An aspartate on one helix of the target, an HPt domain-containing protein from Mesorhizobium, places a negative charge beside a patch of leucine and isoleucine side chains. The binder, a 123-residue nanobody, has to accommodate both. Every structure and outcome here is a computed prediction, and none comes from an experiment.

Target sequence: MDVAQDALDKLLDLIGGDQDSLAELIESFLEESTLLVEQMRRAAESGDRSGLGRAAHTLKSSARDFGANQLSALCAAMEQSCRASMPGGAATEVELIADACDRVSGDLSSRLADLKRGGQPNEHRIGDTTT

Starting nanobody: QVQLVETGGGLVQAGGSLRLSCVASGGTFEDIDAGWFRQAPGKERDFVAGIVSGGGYIYYQDSVKGRFTISRDNAKNTVYLQMNSLKPEDTAVYYCKALVNPDDDDDDVDDVWGRGTLVTVSS

A model of the two together, with the target as the first chain:
Amino acid sequence: MDVAQDALDKLLDLIGGDQDSLAELIESFLEESTLLVEQMRRAAESGDRSGLGRAAHTLKSSARDFGANQLSALCAAMEQSCRASMPGGAATEVELIADACDRVSGDLSSRLADLKRGGQPNEHRIGDTTT
Amino acid sequence: QVQLVETGGGLVQAGGSLRLSCVASGGTFEDIDAGWFRQAPGKERDFVAGIVSGGGYIYYQDSVKGRFTISRDNAKNTVYLQMNSLKPEDTAVYYCKALVNPDDDDDDVDDVWGRGTLVTVSS
Repeated sequence: MDVAQDALDKLLDLIGGDQDSLAELIESFLEESTLLVEQMRRAAESGDRSGLGRAAHTLKSSARDFGANQLSALCAAMEQSCRASMPGGAATEVELIADACDRVSGDLSSRLADLKRGGQPNEHRIGDTTT
Repeated sequence: QVQLVETGGGLVQAGGSLRLSCVASGGTFEDIDAGWFRQAPGKERDFVAGIVSGGGYIYYQDSVKGRFTISRDNAKNTVYLQMNSLKPEDTAVYYCKALVNPDDDDDDVDDVWGRGTLVTVSS
């Protein structure tokens, strides 16, 4: 439930129904989110407040595209906290973000696998394969 | 609560240009994922252009690539569609669509549509 049930269908409409483009957006997220979480970890360790806030902002926006609202909310809270000062407990909050990001990435990886097989998500209507 | 209003439609000769605007009001959002769609007489509503990921990714229907440009001004909550080299087959009602996340619902993304603006391209 970390990616909203119909969020991918709505995103697909805004990109023209192009399954390859949706797969590309998902692939970009899977790669970028890993880099952003690592950037947040390093920023929290080194006391880099502005770097932590920027990485949180970027991940917030990407999560919103996929309707990953819990991840987006955690990133928004981190971004807000970084405006004033280095948040106490930043490393703990980064690990909460990493955990949420892992769940979102799992959901999106399953959808990506389905897209590469050319199928729809599982439905009862199996075998409607008229050519 | 979020409302979209399109302006800029009208009658234009083939080869001409129009710029459509879509202004969002009635809600708080920082960035929007948005797009333009069109409906020709007797046809289904069809995708024209989209702008997503905070403006980092832009998509076009193949038939409008190189002629139409989508852009966004977040400070004004406005999305534009610049339409150049217009053809009679571009004649349609043009609709703006946005995706919004409701404040109180952590599992939903809502579609919001504008009222549409008519573009007529004469040959």

Residues are numbered sequentially along each chain, without an antibody numbering scheme. All mutations are in the binder, and each variant is built on and compared with the best design so far.

Q: Binder Y59, in CDR2, rests against target I15, S21 and L25, while L99, in CDR3, meets target K10 and L14. Would Y59V/L99R be worth keeping?

A: No, predicted binding declines. V59 no longer reaches I15, R99 trades its packing for a hydrogen bond to the K10 backbone, and the binder shifts. Lost hydrophobic contact is a likely cause, though neither mutation can be blamed alone.

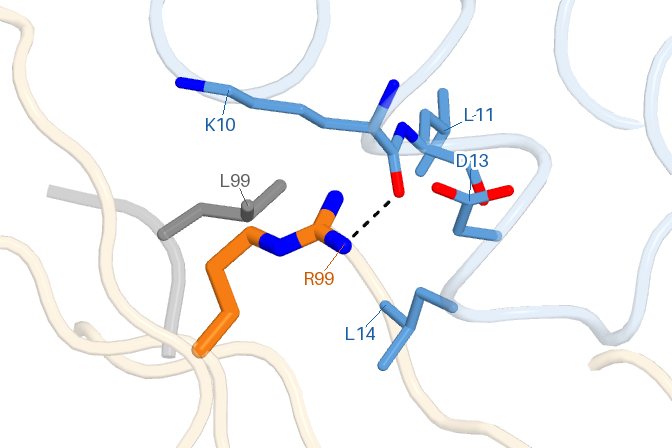
L99R near target K10, L11, D13 and L14, with the old side chain gray, the new one orange and target residues blue. Only one of the repeated predictions is pictured each time, with dashes for its possible hydrogen bonds; the text counts only contacts that most of the models share.

Q: Binder S53, in CDR2, hydrogen-bonds to target D65 through both side chain and backbone. D106, in CDR3, has a backbone bond to target N69. What affinity change is expected for S53G/D106S?

A: None to speak of is predicted. Both backbone bonds survive, which suggests that these side chains are dispensable here. The starting design stays.

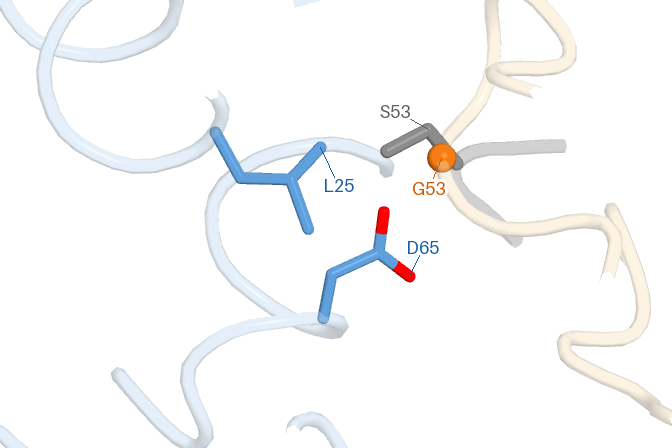
S53G beside target L25 and D65.

Q: Does D106T alone, at that same backbone contact with target N69, make the association more or less stable?

A: Predicted stability is about the same, so it is not adopted. T106 has no lasting target contact, while binder D31 gains a hydrogen bond to target S61. Little seems to depend on position 106.

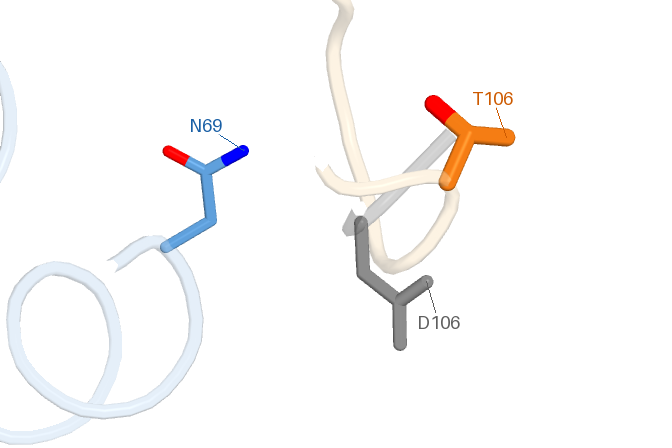
D106T beside target N69.

Q: Binder G50, in CDR2, only grazes target L14. In short, what should G50Y do to binding?

A: It is expected to diminish binding greatly, and no reliable bound arrangement emerges. Glycine has no side chain, so a tyrosine ring probably crowds the space that L14 needs.

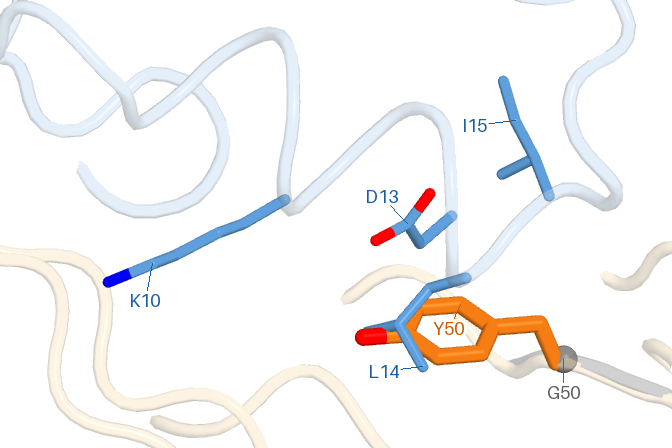
G50Y laid onto the earlier design's pose, near target K10, D13, L14 and I15.

Q: Binder D33, in CDR1, sits near the like charge of target D65, and D106 still bonds to target N69. Is D33S/D106Y worth adopting?

A: Not especially, as predicted binding barely changes. S33 hydrogen-bonds to D65 and Y106 leans on N69. However, binder V52 loses target L14 and I15, and binder K97 loses its salt bridge to target D13, so gains and losses may cancel.

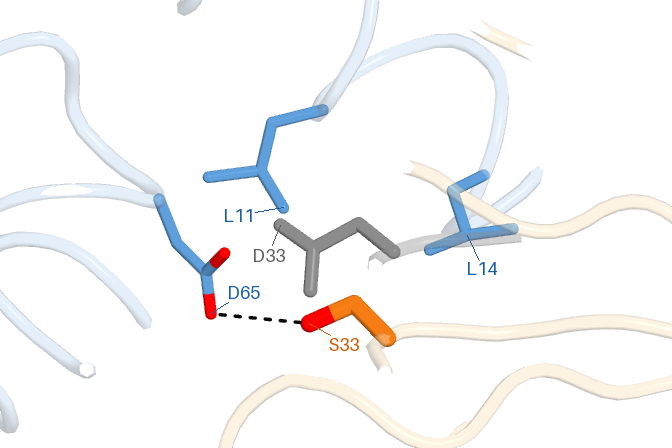
D33S near target L11, L14 and D65.

Q: Binder Y57, in CDR2, lies against target L25. How is affinity expected to change with Y57R?

A: An increase is predicted, and this becomes the best design so far. R57 keeps the L25 contact and adds a hydrogen bond to target S28 and a salt bridge to target E32. Arginine probably suits this spot because its hydrocarbon stem can cover the leucine while its charged tip reaches polar neighbors.

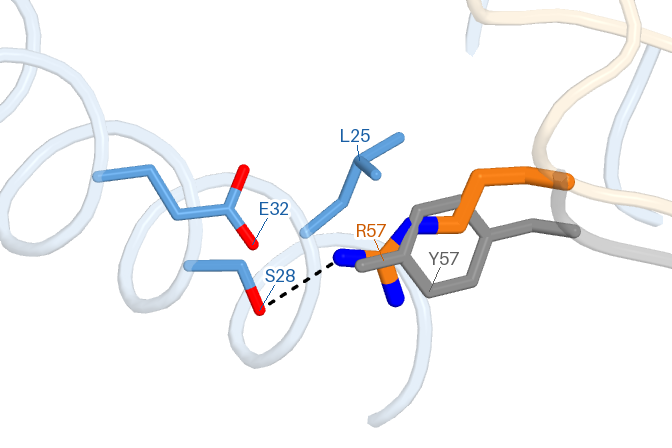
Y57R with target L25, S28 and E32.

Q: Binder V109, in CDR3, makes a backbone hydrogen bond to target K10. What does V109L do to the stability of the complex?

A: The complex is predicted to be less stable, so valine stays. L109 loses that bond and only brushes target K10 and R64. The longer side chain may nudge the loop out of place.

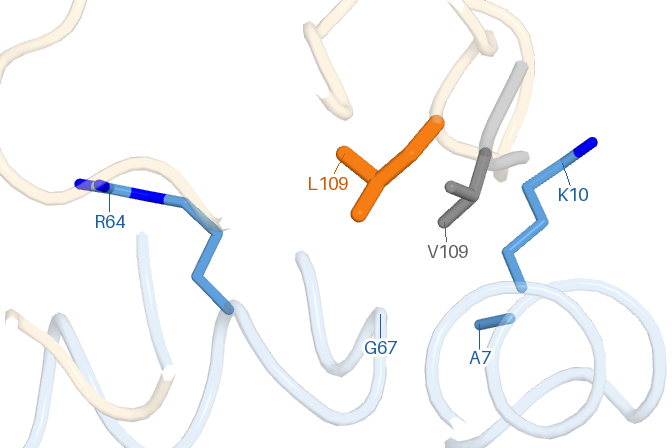
V109L near target A7, K10, R64 and G67.

Q: Binder D33 still faces the negative charge of target D65, and binder D107, in CDR3, skims target M1, A4, G67 and N69. What is the expected effect of D33P/D107F?

A: It is expected to enhance binding, and both mutations are carried forward. P33 makes only light contact but removes the like-charge pairing. F107 settles against target V3, A4, F66, G67 and A68, with a backbone-to-backbone hydrogen bond to G67. Either charge relief or new packing could be responsible, and this variant cannot separate them.

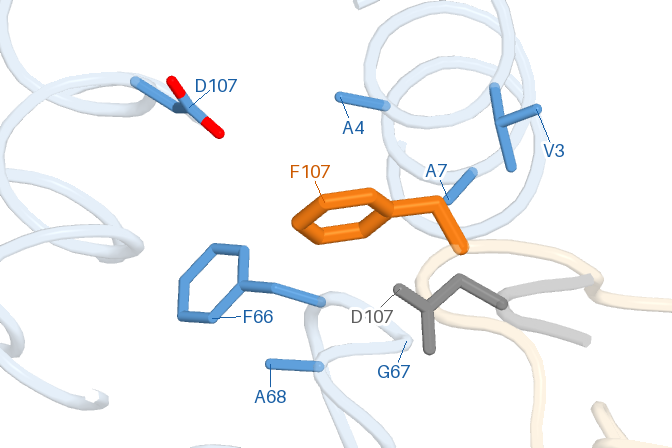
D33P/D107F at binder position 107, with target V3, A4, A7, F66, G67 and A68.

Q: Binder G54, in CDR2, has only a faint contact with target S61. Would G54V be worth keeping?

A: Yes, predicted binding improves, making this the best design so far. V54 nestles among target L25, S28, F29, S62 and D65, and its backbone hydrogen-bonds to D65. The small branched side chain appears to fill a partly hydrophobic hollow that glycine leaves empty.

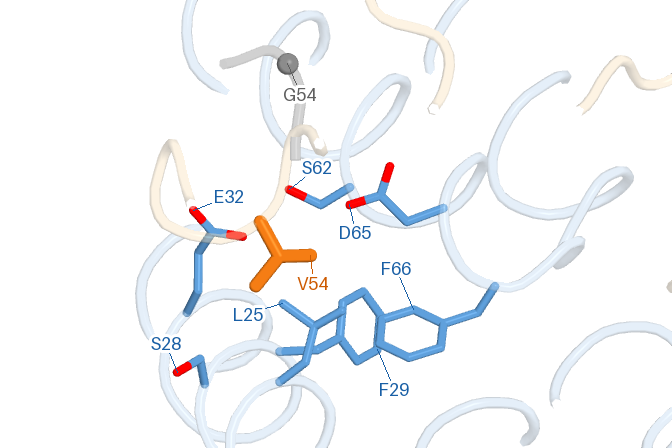
G54V, with the old binder laid onto the new pose, among target L25, S28, F29, S62 and D65.

Q: Binder P33 now rests against target D65. What affinity change is expected for P33Q?

A: A decrease is predicted, so proline stays. Q33 touches target L14 and hydrogen-bonds to D65 and to the backbone of target R64 and D65, but binder E30, K97 and L99 each lose a contact. The new bonds may not repay those losses or the loss of proline's rigidity.

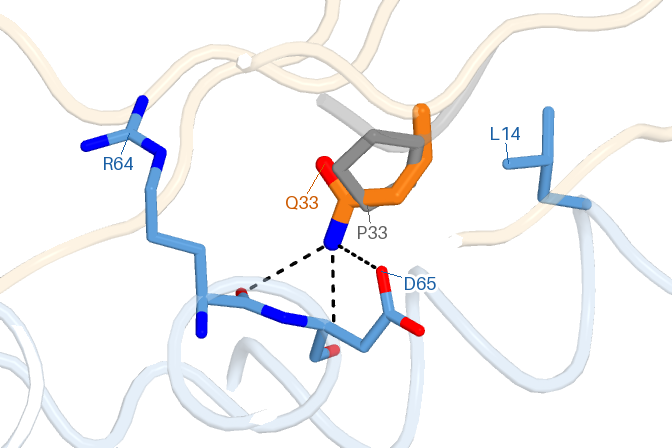
P33Q with target L14, R64 and D65.

Q: Binder L99 sits against target K10, L11 and L14. Does L99Y leave the association more or less stable?

A: Less stable, by prediction, and it is set aside. Y99 touches the same residues, and binder K97 regains its salt bridge to target D13. Farther along CDR3, though, D105 and D106 lose hydrogen bonds with target N69, and D106 also with Q70. The bulkier ring may displace the loop.

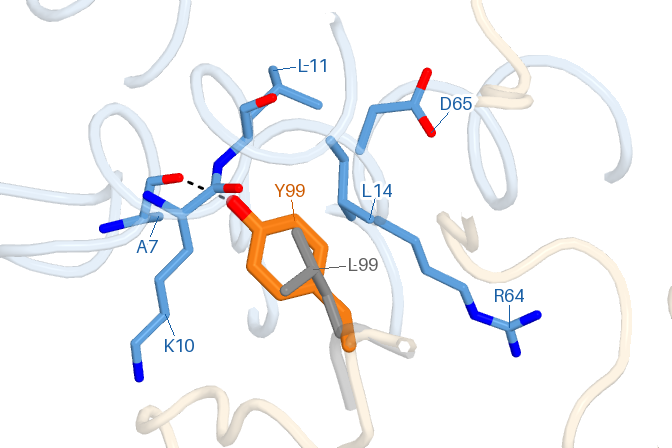
L99Y near target K10, L11 and L14.

Q: Binder V54 contacts target L25, S28, F29, S62 and D65. Briefly, what should V54A do?

A: It is expected to diminish binding, so valine stays. A54 keeps the backbone bond to D65, but its packing shrinks to S62 alone. This supports the idea that filling the hollow matters beyond the hydrogen bond.

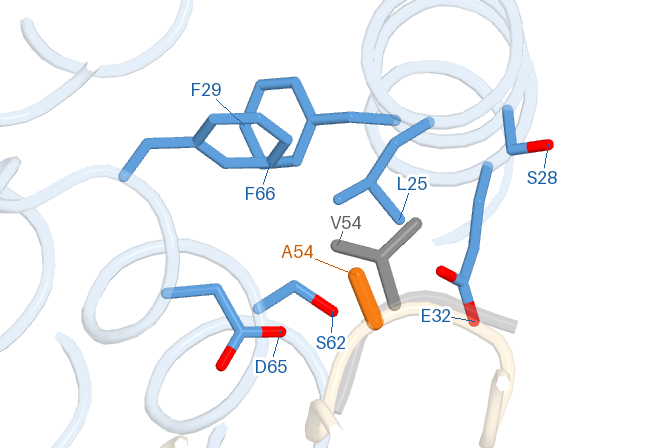
V54A among target L25, S28, F29, S62 and D65.

Q: Binder G35, in CDR1, lies just within reach of target L14. Would G35R be worth adopting?

A: No, predicted binding declines sharply, and the variant finds no dependable way to sit on the target. As at binder position 50, there is probably no room for a large side chain, and this one also brings a charge to a hydrophobic patch.

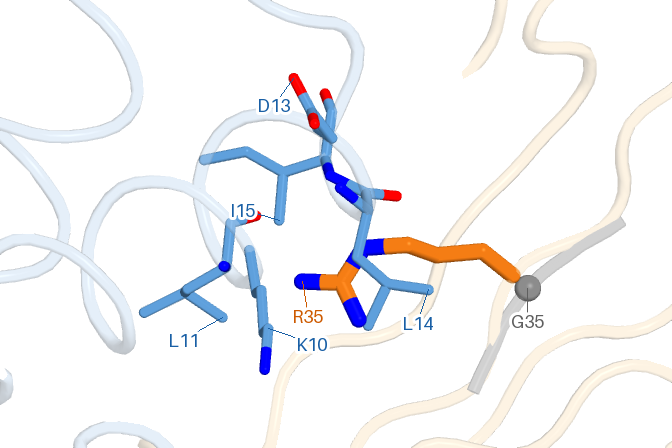
G35R laid onto the earlier design's pose, near target K10, L11, D13, L14 and I15.

Q: Next door in CDR1, binder A34 also makes marginal contact with target L14. How is affinity expected to change with A34E?

A: Hardly any change is predicted, and alanine stays. E34 is just as marginal at the interface, perhaps because this side chain points away from the target.

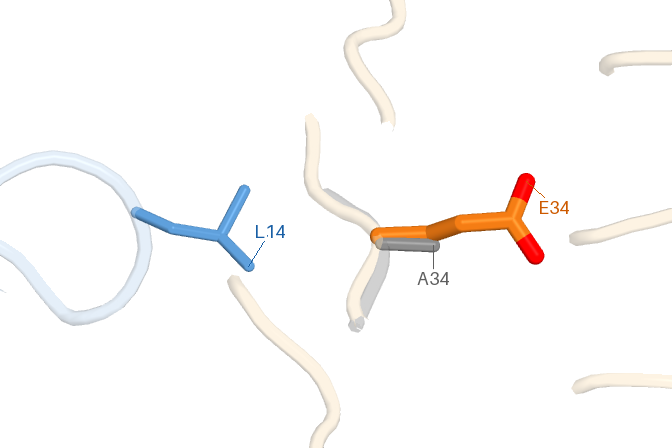
A34E near target L14.

Q: Binder D103, in CDR3, hydrogen-bonds through its backbone to target N69. How does D103N affect the stability of the complex?

A: Predicted stability is about the same, so it is not carried forward. N103 keeps the backbone bond, although binder N101 loses its own bond to N69. The charge at position 103 seems unimportant.

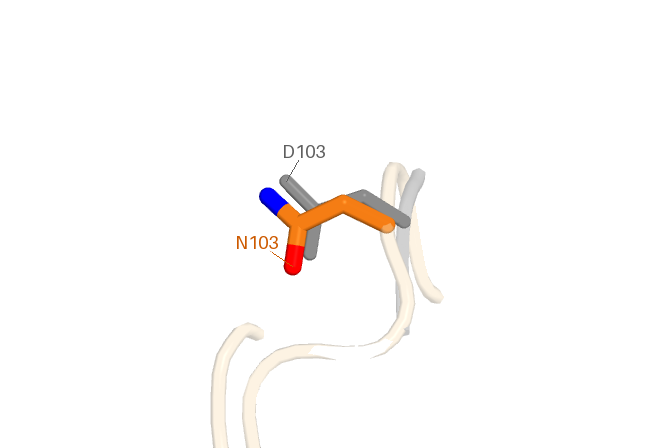
D103N, with no target residue close enough to be drawn.

Q: Binder V54 occupies the hollow by target F29, while R57 touches target L25 and hydrogen-bonds to target S28. What is the expected effect of V54Y/R57S?

A: It is expected to diminish binding greatly, and neither mutation is kept. Y54 holds its backbone bond to target D65 but leaves L25 and F29, lying against target E32, T58 and S62 and hydrogen-bonding to E32. S57 loses S28 and scarcely reaches L25. Tyrosine may be too large and serine too short, though their shares of the loss are unknown.

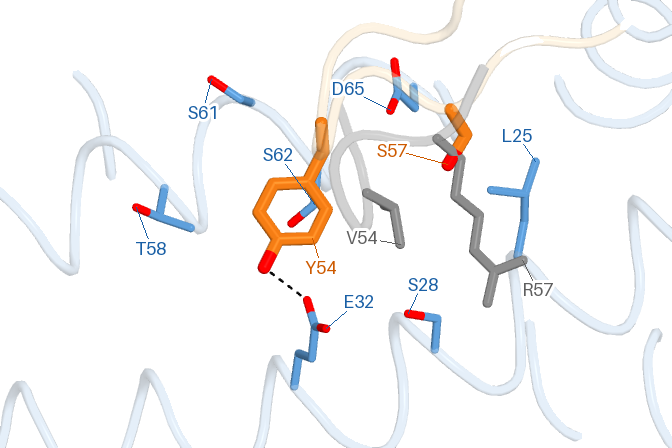
V54Y/R57S with target L25, S28, E32, T58, S62 and D65.

Q: Binder F107 covers target V3, A4 and A7 and shares a backbone hydrogen bond with target G67. Is F107S worth keeping?

A: Not especially, since predicted binding barely changes, and phenylalanine stays. S107 only skims target G67 and N69, and nearby hydrogen bonds rearrange. The contacts do not explain why losing so much packing costs so little. The earlier gain from D33P/D107F may owe more to P33, or to removing aspartates, than to the ring.

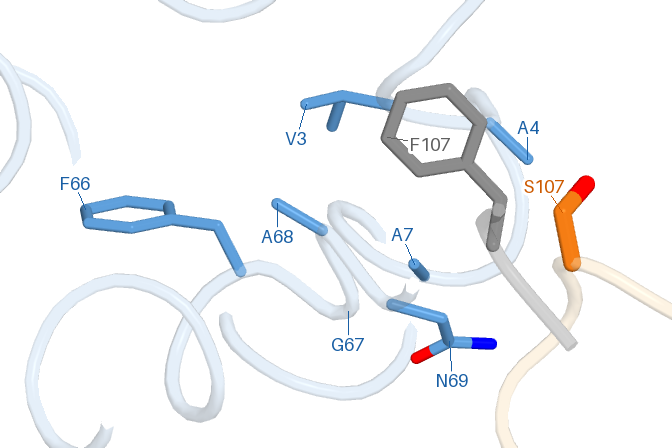
F107S near target V3, A4, A7, G67 and N69.

The best design overall carries D33P/G54V/Y57R/D107F. It is predicted to bind far better than the start, with a confidently modelled interface.

Final nanobody: QVQLVETGGGLVQAGGSLRLSCVASGGTFEDIPAGWFRQAPGKERDFVAGIVSVGGRIYYQDSVKGRFTISRDNAKNTVYLQMNSLKPEDTAVYYCKALVNPDDDDFDVDDVWGRGTLVTVSS

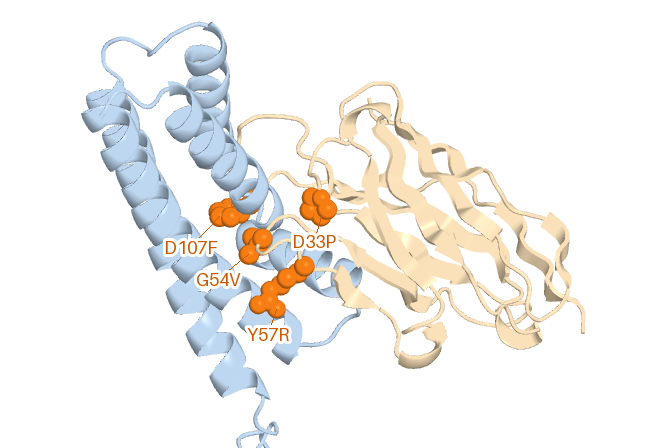
The whole final complex, with the target pale blue, the binder pale orange and side chains that differ from the start as orange spheres.

The predictions favor a binder that covers the target's L11, L14, I15 and L25 with closely fitting side chains. Framework F37 and F47 and CDR3 L99 meet L14, and Y59 covers I15. The clearest single gains come from CDR2. Position 54 favors valine over glycine or alanine in the hollow by target L25 and F29. Position 57 favors arginine, which spans target L25 and S28, although its salt bridge to E32 does not persist in the final model.

Around target D65, the predictions favor backbone hydrogen bonds from binder positions 53 and 54, with a compact, uncharged proline at 33. In CDR3, they favor leucine at 99 and valine at 109 beside target K10, while binder positions 103, 106 and 107 tolerate the substitutions tried. Above all, they favor avoiding large side chains at binder G35 and G50, and they give no reason to assume that extra hydrogen bonds will make up for a poorer fit.